# Reshaping a nanobody against a plant GH18 domain

The target is a GH18 domain-containing protein from Pentapetalae, possibly one domain of a larger chain. Every structure and outcome here is a computational prediction, and none comes from an assay.

Target sequence: MAYDFNSPGRSTVTGPPAALYNPGTQLSGDYGIRSWTQSGSGIPSNKLVLGLPFYGYAWRLVAANNHGFSAPASGPAVSPKGELGYGQIKNFISANRATKVYDAAVGSNYCYAGTTWIGYDDTESIRAKVSYVKQNGLLGYFAWHVGADDDGRTLSRAAASEF

Starting nanobody: EVQLVESGGGLVQAGGSLRLFCAASGFTFGNANAAWLRQAPGKRREWVALIFGGGTLAYADSVKDRFTISRDNAKNTVSLQMNSLKPEDTAIYFCARELSPGLFLWGQGTQVTVSS

Folding the sequences together gives this model.
Amino acid sequence: MAYDFNSPGRSTVTGPPAALYNPGTQLSGDYGIRSWTQSGSGIPSNKLVLGLPFYGYAWRLVAANNHGFSAPASGPAVSPKGELGYGQIKNFISANRATKVYDAAVGSNYCYAGTTWIGYDDTESIRAKVSYVKQNGLLGYFAWHVGADDDGRTLSRAAASEF
Amino acid sequence: EVQLVESGGGLVQAGGSLRLFCAASGFTFGNANAAWLRQAPGKRREWVALIFGGGTLAYADSVKDRFTISRDNAKNTVSLQMNSLKPEDTAIYFCARELSPGLFLWGQGTQVTVSS
């Protein structure tokens, strides 16, 4: 597994695990690419591949009515460390009728039901990241990893259609 | 220059074996997440084997029990042992190393051709 920007083990507040943009912070894919391409030994963008996370992290909210980014949380939810594959997250959304949100400014999805909040990637954020790959001349993208997709390969198909 | 260099590819008969190597140049592999991927002609790039920083391994179903990924930090390499090769294993094989969460340095690839 790749390390994430935000997870229940790193933060006591909710946050995007794989933000594409996060103005005012260094915790985004865009910032990371710029720091590798513009500083030090300057890696050419066409040698870089953007990882697409087919998983997310679940937090237990302190208050069910505070369910945005940076909402107070008491720890991981759903699994011991909060990590869930995309297929598992889709099952949670369906079983709990969770509210889905896409934040286009950040390029990240989340969902919530009751006191459970999950930051993850869905078709909207996957397409935004693949579009970013094309616009910035990156070598490509890589699903990390396709075994965590759902049975219909929803995220894999969204990435392919946008590429 | 910071790069990954794959080697060990070539032409091999079905049922044969190859060992691929991925050497880091200009930096240390360390315990970063690393992967081997492949792209067959006319097909999409697919993951083959993963080695995580903690040592956990994962394999695609199509290569399970035939391929072994390993790390040798003393030699600054990650390798892929490929046994019982089949014609469908013919592809360009790429090494990838995580630089930071969600960003991967990618090698240029090495061709593996398995003839029947």
């Amino acid at each position: 597994m790749a390390y994430d920007f935000n997870s229940p083990g790193r933060s006591t507040v909710t946050g995007p695990p794989a933000a594409l943009y996060n103005p005012g912070t260094q915790l985004s894919g865009d910032y990371g690419i710029r720091s590798w391409t513009q500083s030090g030994s300057g890696i050419p963008s066409n040698k870089l591949v953007l990882g697409l996370p087919f998983y997310g992290y679940a937090w237990r909210l302190v208050a069910a009515n505070n369910h945005g980014f940076s909402a107070p949380a008491s720890g991981p939810a759903v699994s011991p460390k909060g990590e869930l594959g995309y297929g598992q997250i889709k099952n949670f959304i369906s079983a709990n009728r969770a509210t889905k949100v896409y934040d286009a400014a950040v390029g990240s999805n989340y969902c919530y039901a009751g006191t459970t909040w999950i930051g993850y990637d869905d078709t909207e954020s996957i397409r935004a990241k693949v579009s970013y790959v094309k616009q910035n001349g990156l070598l490509g993208y890589f699903a990390w990893h396709v075994g965590a997709d759902d049975d219909g390969r929803t995220l894999s198909r969204a990435a392919a259609s946008e590429f | 220059e910071v790069q990954l260099v794959e080697s060990g590819g070539g032409l091999v008969q079905a049922g044969g074996s190859l060992r691929l190597f991925c050497a880091a140049s200009g930096f240390t592999f360390g315990n970063a997440n690393a992967a081997w991927l492949r792209q067959a002609p006319g097909k999409r790039r697919e993951w083959v084997a993963l080695i995580f920083g903690g040592g956990t391994l994962a394999y695609a179903d199509s290569v399970k029990d035939r391929f072994t990924i390993s790390r040798d930090n003393a030699k600054n390499t990650v390798s892929l042992q490929m046994n019982s090769l089949k014609p469908e294993d013919t592809a360009i094989y790429f090494c990838a190393r995580e630089l930071s969460p969600g960003l991967f340095l990618w090698g240029q690839g090495t061709q593996v051709t398995v003839s029947s």

The starting design is a 116-residue VHH, numbered sequentially along its chain, and it has no well-defined position on the target. Each round makes one or more replacements in the reference, meaning the best design so far, and is judged against it.

## Round 1: L99E

Where L99E is made in CDR3, predicted affinity slips. A hydrophobic side chain becomes an acidic one, but neither version docks reliably, so there are no contacts to explain the drop.

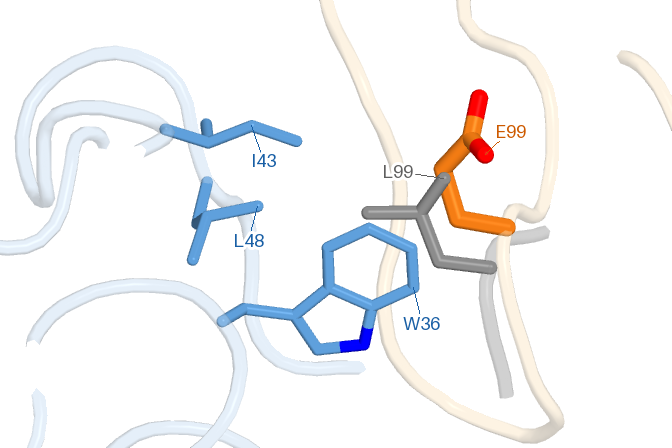
L99E near target Trp36, Ile43 and Leu48, with the old side chain gray, the new one orange and target residues blue. These views use one predicted model apiece and draw its polar contacts as dashes; the text follows the consensus of the predictions, so the two can differ.

## Round 2: A34L and L103K

Looking at A34L in CDR1 with L103K in CDR3, the computed binding verdict is unfavorable. One adds bulk and the other a positive charge. The pose remains uncertain, and their effects cannot be separated.

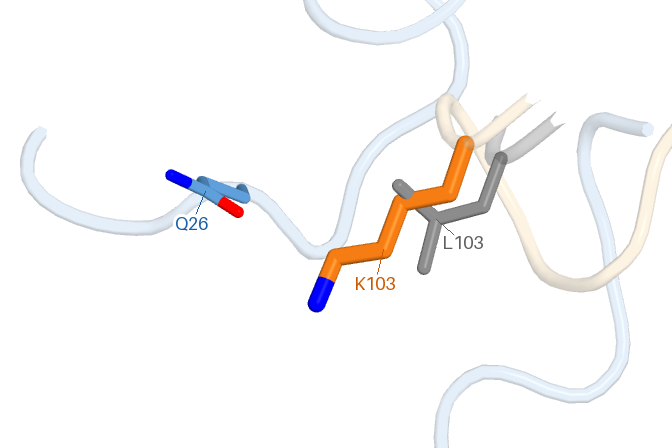
L103K near target Gln26, with the old binder laid onto the new pose.

## Round 3: G102F

The complex bearing G102F in CDR3 is predicted to be far tighter than with the reference. A defined pose now appears, with the new ring against target Tyr3, Asp4, Phe5, Ala18 and Pro53, and the residue's backbone hydrogen-bonded to that of target Gly51. Glycine has no side chain to offer this largely nonpolar patch, so phenylalanine probably supplies a missing anchor. This design becomes the reference.

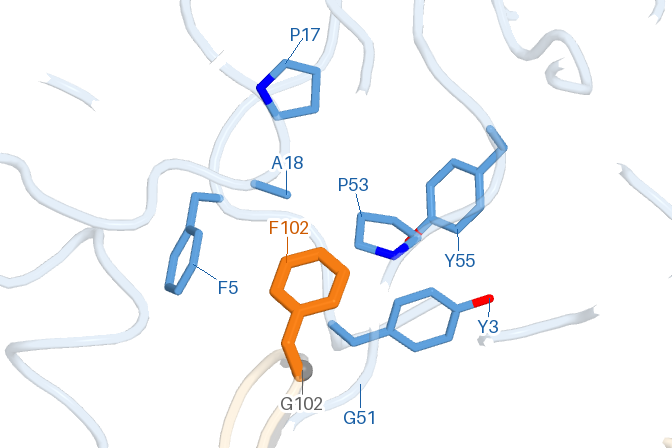
G102F among target Tyr3, Phe5, Pro17, Ala18, Gly51, Pro53 and Tyr55.

## Round 4: A58H and A96M

In silico, A58H in CDR2 with A96M in CDR3 should raise affinity. Neither alanine holds a steady contact, whereas Met96 reaches Val49 and Phe142 on the target's strands and His58 grazes target His145.

Binder Phe27, Asn33 and Leu50 also gain contacts with target Trp36, Trp144 and Phe142, respectively. The salt bridge from binder Glu1 to target Lys47 goes, as do Phe102's contact with target Tyr3 and a close approach of like charges, binder Arg44 and target Arg153. Broader packing may explain the gain, though neither replacement can take sole credit. Both are carried forward.

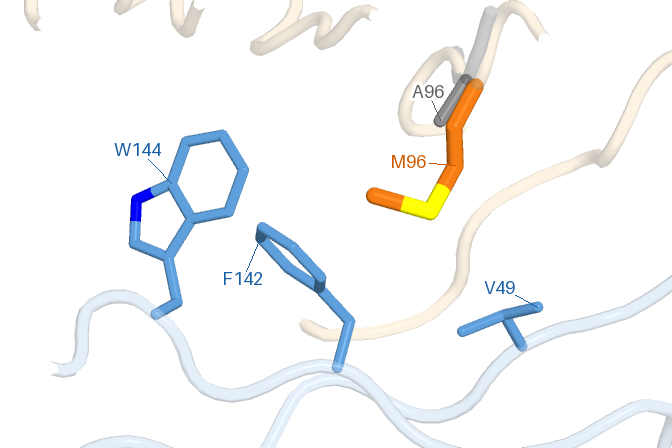
A96M beside target Val49, Phe142 and Trp144.

## Round 5: H58L

Where H58L is made, predicted affinity climbs sharply. Histidine only brushes target His145, while leucine rests firmly against it, and binder Phe102 picks up target Pro17. A branched, nonpolar side chain seems to fit this loop residue better than a polar ring does. The reference now carries Leu58, Met96 and Phe102.

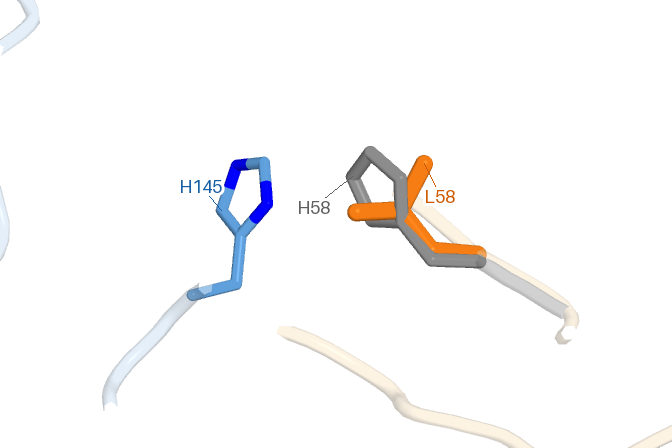
H58L beside target His145.

## Round 6: L99Y

Looking at L99Y, the computed verdict is strongly unfavorable. Leucine lies against Trp36 on a target helix, and tyrosine keeps that contact and adds target Ile43. Binder Ser100 also gains packing on Trp36, but binder Phe27 loses it, and Phe102 no longer packs against target Gly51. The larger ring may make room for itself at its neighbors' expense.

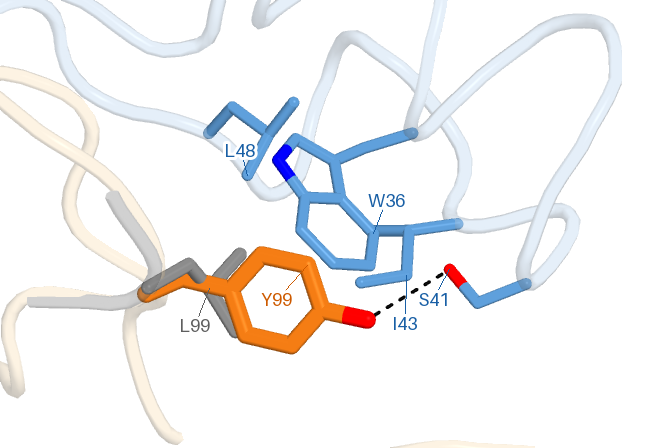
L99Y near target Trp36, Ser41, Ile43 and Leu48.

## Round 7: S100G

The complex bearing S100G in CDR3 is predicted to be much looser than with the reference. Serine hydrogen-bonds to target Trp36, while glycine makes no lasting contact. Binder Leu58 loses target His145, and Phe102 trades target Pro17 for Tyr55. A lost bond and a more flexible loop could both contribute.

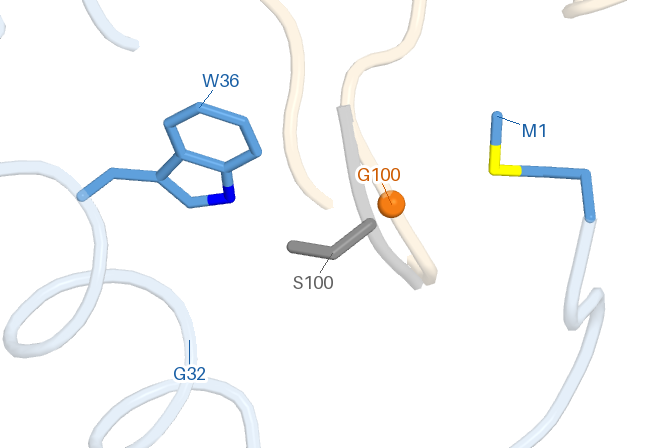
S100G near target Met1, Gly32 and Trp36.

## Round 8: L99P and S100I

In silico, L99P with S100I should lower affinity substantially. Pro99 still meets target Trp36, and Ile100 replaces serine's hydrogen bond with packing on target Gly32 and Trp36. Binder Phe104 gains target Phe142, while Phe102 loses target Pro17. The added nonpolar contact evidently does not compensate, but this pair alone cannot show which replacement is costly.

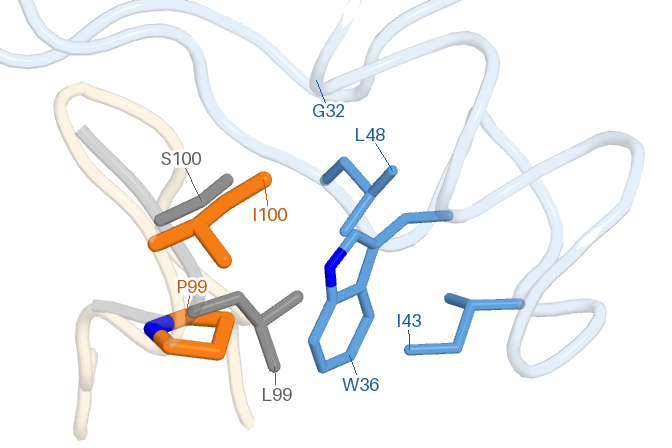
S100I and L99P near target Gly32, Trp36, Ile43 and Leu48.

## Round 9: F102Y and F104Y

Where F102Y and F104Y are made in CDR3, predicted affinity falls steeply. Tyr102 gains hydrogen bonds to target Asp4 and Tyr55 and packs against the latter, but loses Pro17. Tyr104, like phenylalanine, bonds to the backbone of target Val49 and lies against Gly51 and Trp144. The contacts do not readily explain so large a loss. Burying a hydroxyl means stripping away its water, which could be costly at either position.

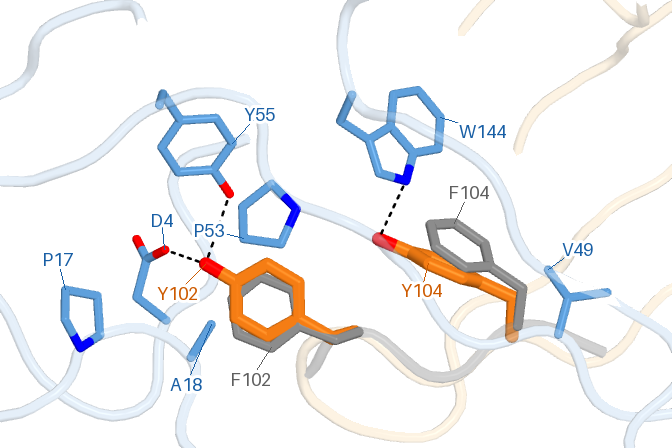
F102Y and F104Y among target Asp4, Pro17, Ala18, Val49, Pro53, Tyr55 and Trp144.

## Round 10: E98V

Looking at E98V in CDR3, the computed verdict is strongly unfavorable. Glutamate makes only a glancing contact with target Tyr3, and valine makes no steady one. Binder Phe27, Asn33 and Trp47 lose target Trp36, Trp144 and Phe142, respectively, and binder Arg44 again approaches target Arg153. New contacts from binder Val2 to target Lys47 and binder Leu103 to target Gly32 do not make up for this. Such scattered changes suggest that Glu98 helps hold the binder's loops in position.

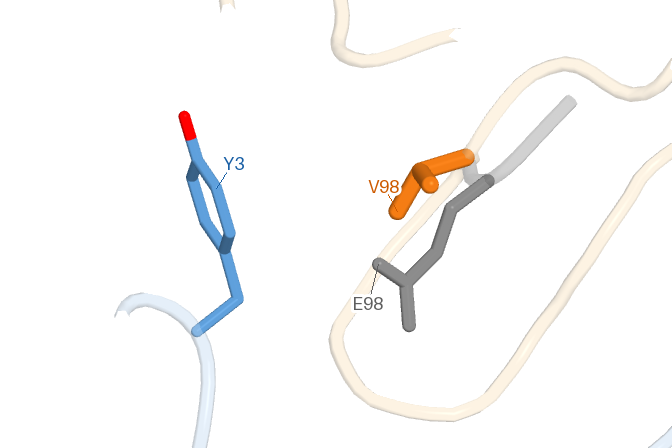
E98V near target Tyr3.

## Round 11: S100A

The complex bearing S100A is predicted to be looser than with the reference. Removing just the hydroxyl reduces the hydrogen bond with target Trp36 to a faint touch, which suggests that the bond itself matters. The loss is smaller than with glycine, perhaps because alanine still restrains the backbone.

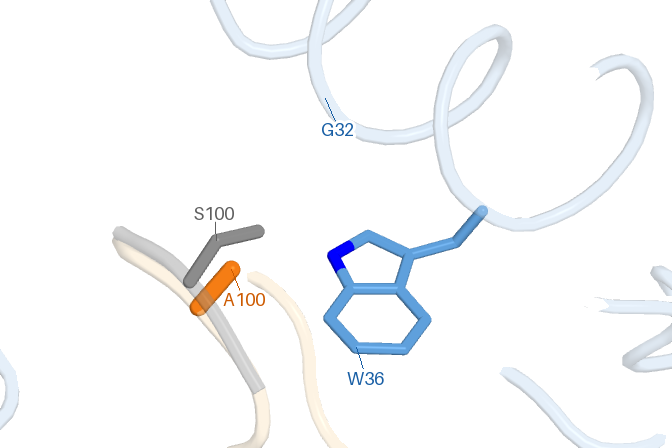
S100A beside target Gly32 and Trp36.

## Round 12: L99F

In silico, L99F should lower affinity considerably. The ring extends leucine's contact with target Trp36 to Ile43 and Leu48. Binder Glu1 regains its salt bridge, and Ser100 and Phe104 add packing, yet Phe102 stops packing on target Gly51 and Leu103 loses Trp36. Since tyrosine fares similarly, aromatic bulk is a likelier problem here than the hydroxyl.

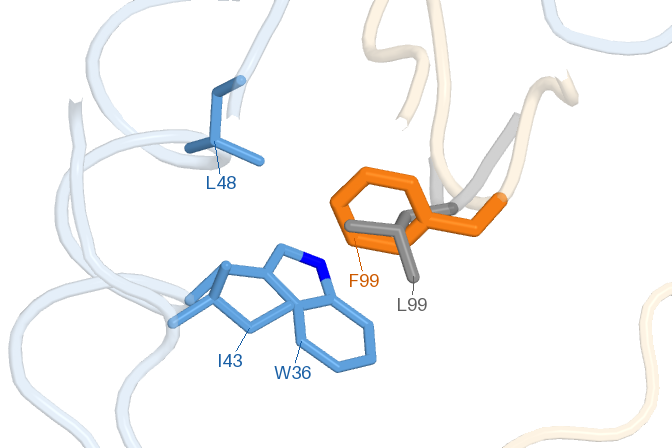
L99F near target Trp36, Ile43 and Leu48.

## Round 13: F52M

Where F52M is made in CDR2, predicted affinity is essentially preserved. Phenylalanine touches target Met1 and Trp144, while methionine keeps Trp144 and exchanges Met1 for His145. A flexible hydrophobic chain apparently serves about as well as a ring here. The reference keeps Phe52.

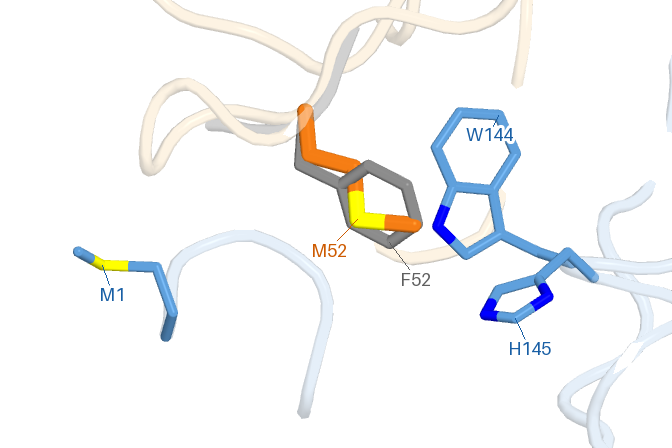
F52M near target Met1, Trp144 and His145.

## Round 14: N31W and F104I

Looking at N31W in CDR1 with F104I, the computed verdict is heavily unfavorable. Asn31 makes a backbone hydrogen bond to target Tyr3, whereas tryptophan finds no stable partner. Ile104 retains the backbone bond to target Val49 and the contact with Trp144, but shifts its packing from Gly51 to Val49 and Phe142. Binder Phe27 loses target Trp36, and Phe102 loses target Pro17. Either replacement could be responsible.

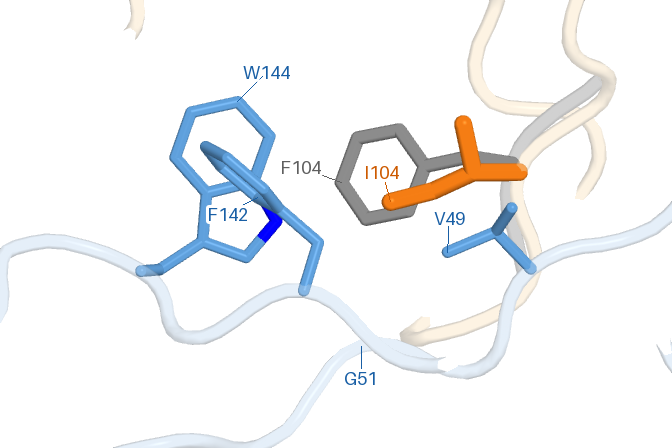
F104I among target Val49, Gly51, Phe142 and Trp144.

## Round 15: M96I and L105D

The complex bearing M96I and L105D, both in CDR3, is predicted to be far looser than with the reference. Met96 had rested on target Phe142, and Leu105 on target Ile43 and Lys47, but now no reliable pose remains. Aspartate may suit that hydrophobic contact poorly despite the nearby lysine, or isoleucine may lack methionine's reach.

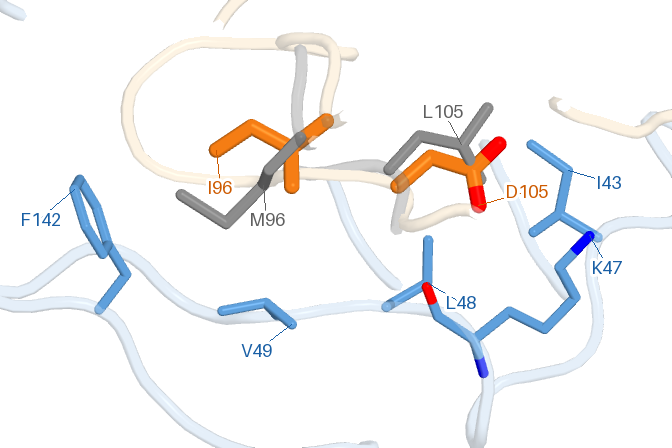
L105D and M96I near target Ile43, Lys47, Leu48, Val49 and Phe142.

## Round 16: L99P

In silico, L99P alone should lower affinity greatly. As in round 8, proline keeps leucine's contact with target Trp36 while binder Phe102 loses target Pro17. Its constrained backbone may distort the loop. Proline is enough to cause a large loss, so the effect of S100I remains unknown.

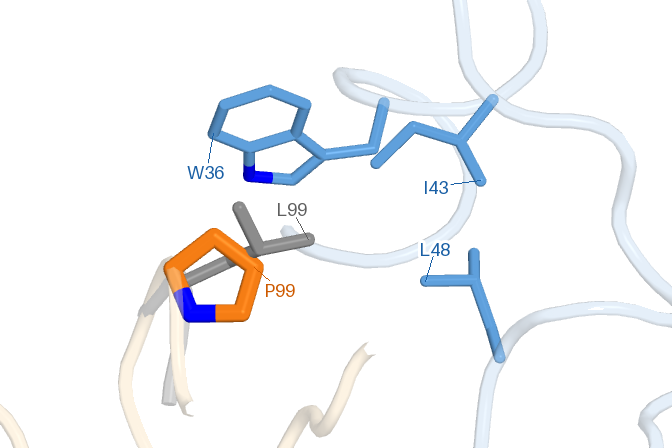
L99P near target Trp36, Ile43 and Leu48.

## Round 17: L103H

Where L103H is made, predicted affinity drops sharply. Leucine nestles among target Ile33, Trp36 and Leu48, between helix and strand, and with histidine the binder no longer docks convincingly. A polar ring probably suits this hydrophobic cluster badly.

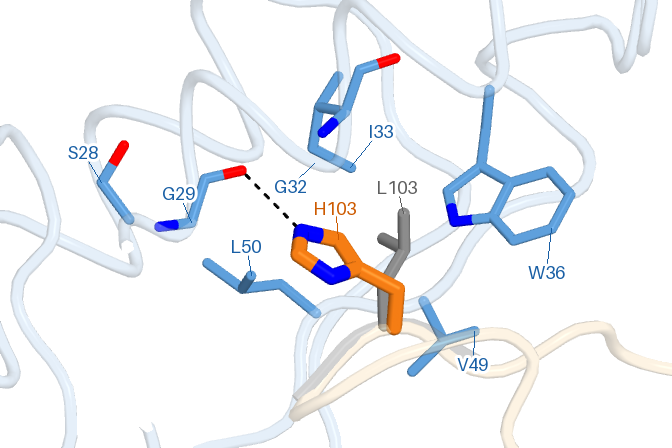
L103H near target Ser28, Gly29, Gly32, Ile33, Trp36, Val49 and Leu50.

## Round 18: F104L

Looking at F104L, the computed verdict is unfavorable. Leucine keeps the backbone bond to target Val49 and the contact with Trp144, but packs against Val49 in place of Gly51. Binder Phe102 again loses target Pro17. A flat ring may cover the strand at glycine better than a branched chain can.

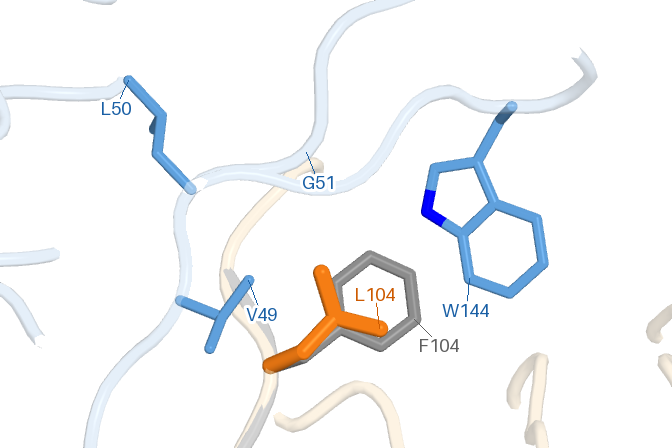
F104L beside target Val49, Leu50, Gly51 and Trp144.

## The final design

The best design is the reference from round 5, which differs from the start by A58L, A96M and G102F. It is predicted to bind far better than the start, through a confidently modelled interface.

Final sequence: EVQLVESGGGLVQAGGSLRLFCAASGFTFGNANAAWLRQAPGKRREWVALIFGGGTLLYADSVKDRFTISRDNAKNTVSLQMNSLKPEDTAIYFCMRELSPFLFLWGQGTQVTVSS

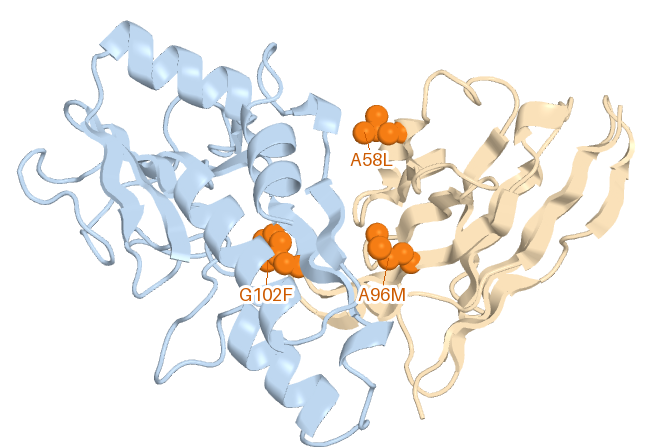
The final complex, with the target pale blue, the binder pale orange and the side chains that differ from the start as orange spheres.

## What this target wants

The predictions favor a hydrophobic CDR3 laid along a target strand, with backbone hydrogen bonds from binder Phe102, Phe104 and framework Trp106 to target Gly51, Val49 and Lys47, respectively. Phenylalanine is the best residue tried at both 102, beside target Phe5, Pro17, Ala18 and Pro53, and 104, over target Gly51 and Trp144.

Around target Trp36, they favor leucines at binder positions 99 and 103 and a hydrogen-bonding serine at 100. Binder Leu58 suits target His145, and position 52 accepts phenylalanine or methionine. Glu98 is worth keeping despite its slight contact. Met96 and Leu105 supply further nonpolar packing, although neither is tested alone.

The predictions argue against aromatics, proline or glutamate at 99, removing the hydroxyl at 100, histidine at 103, leucine at 104, and tyrosines at 102 and 104 together. Several disfavored variants add contacts while disturbing those of Phe102, so a new contact is best judged by what happens to the rest of the interface.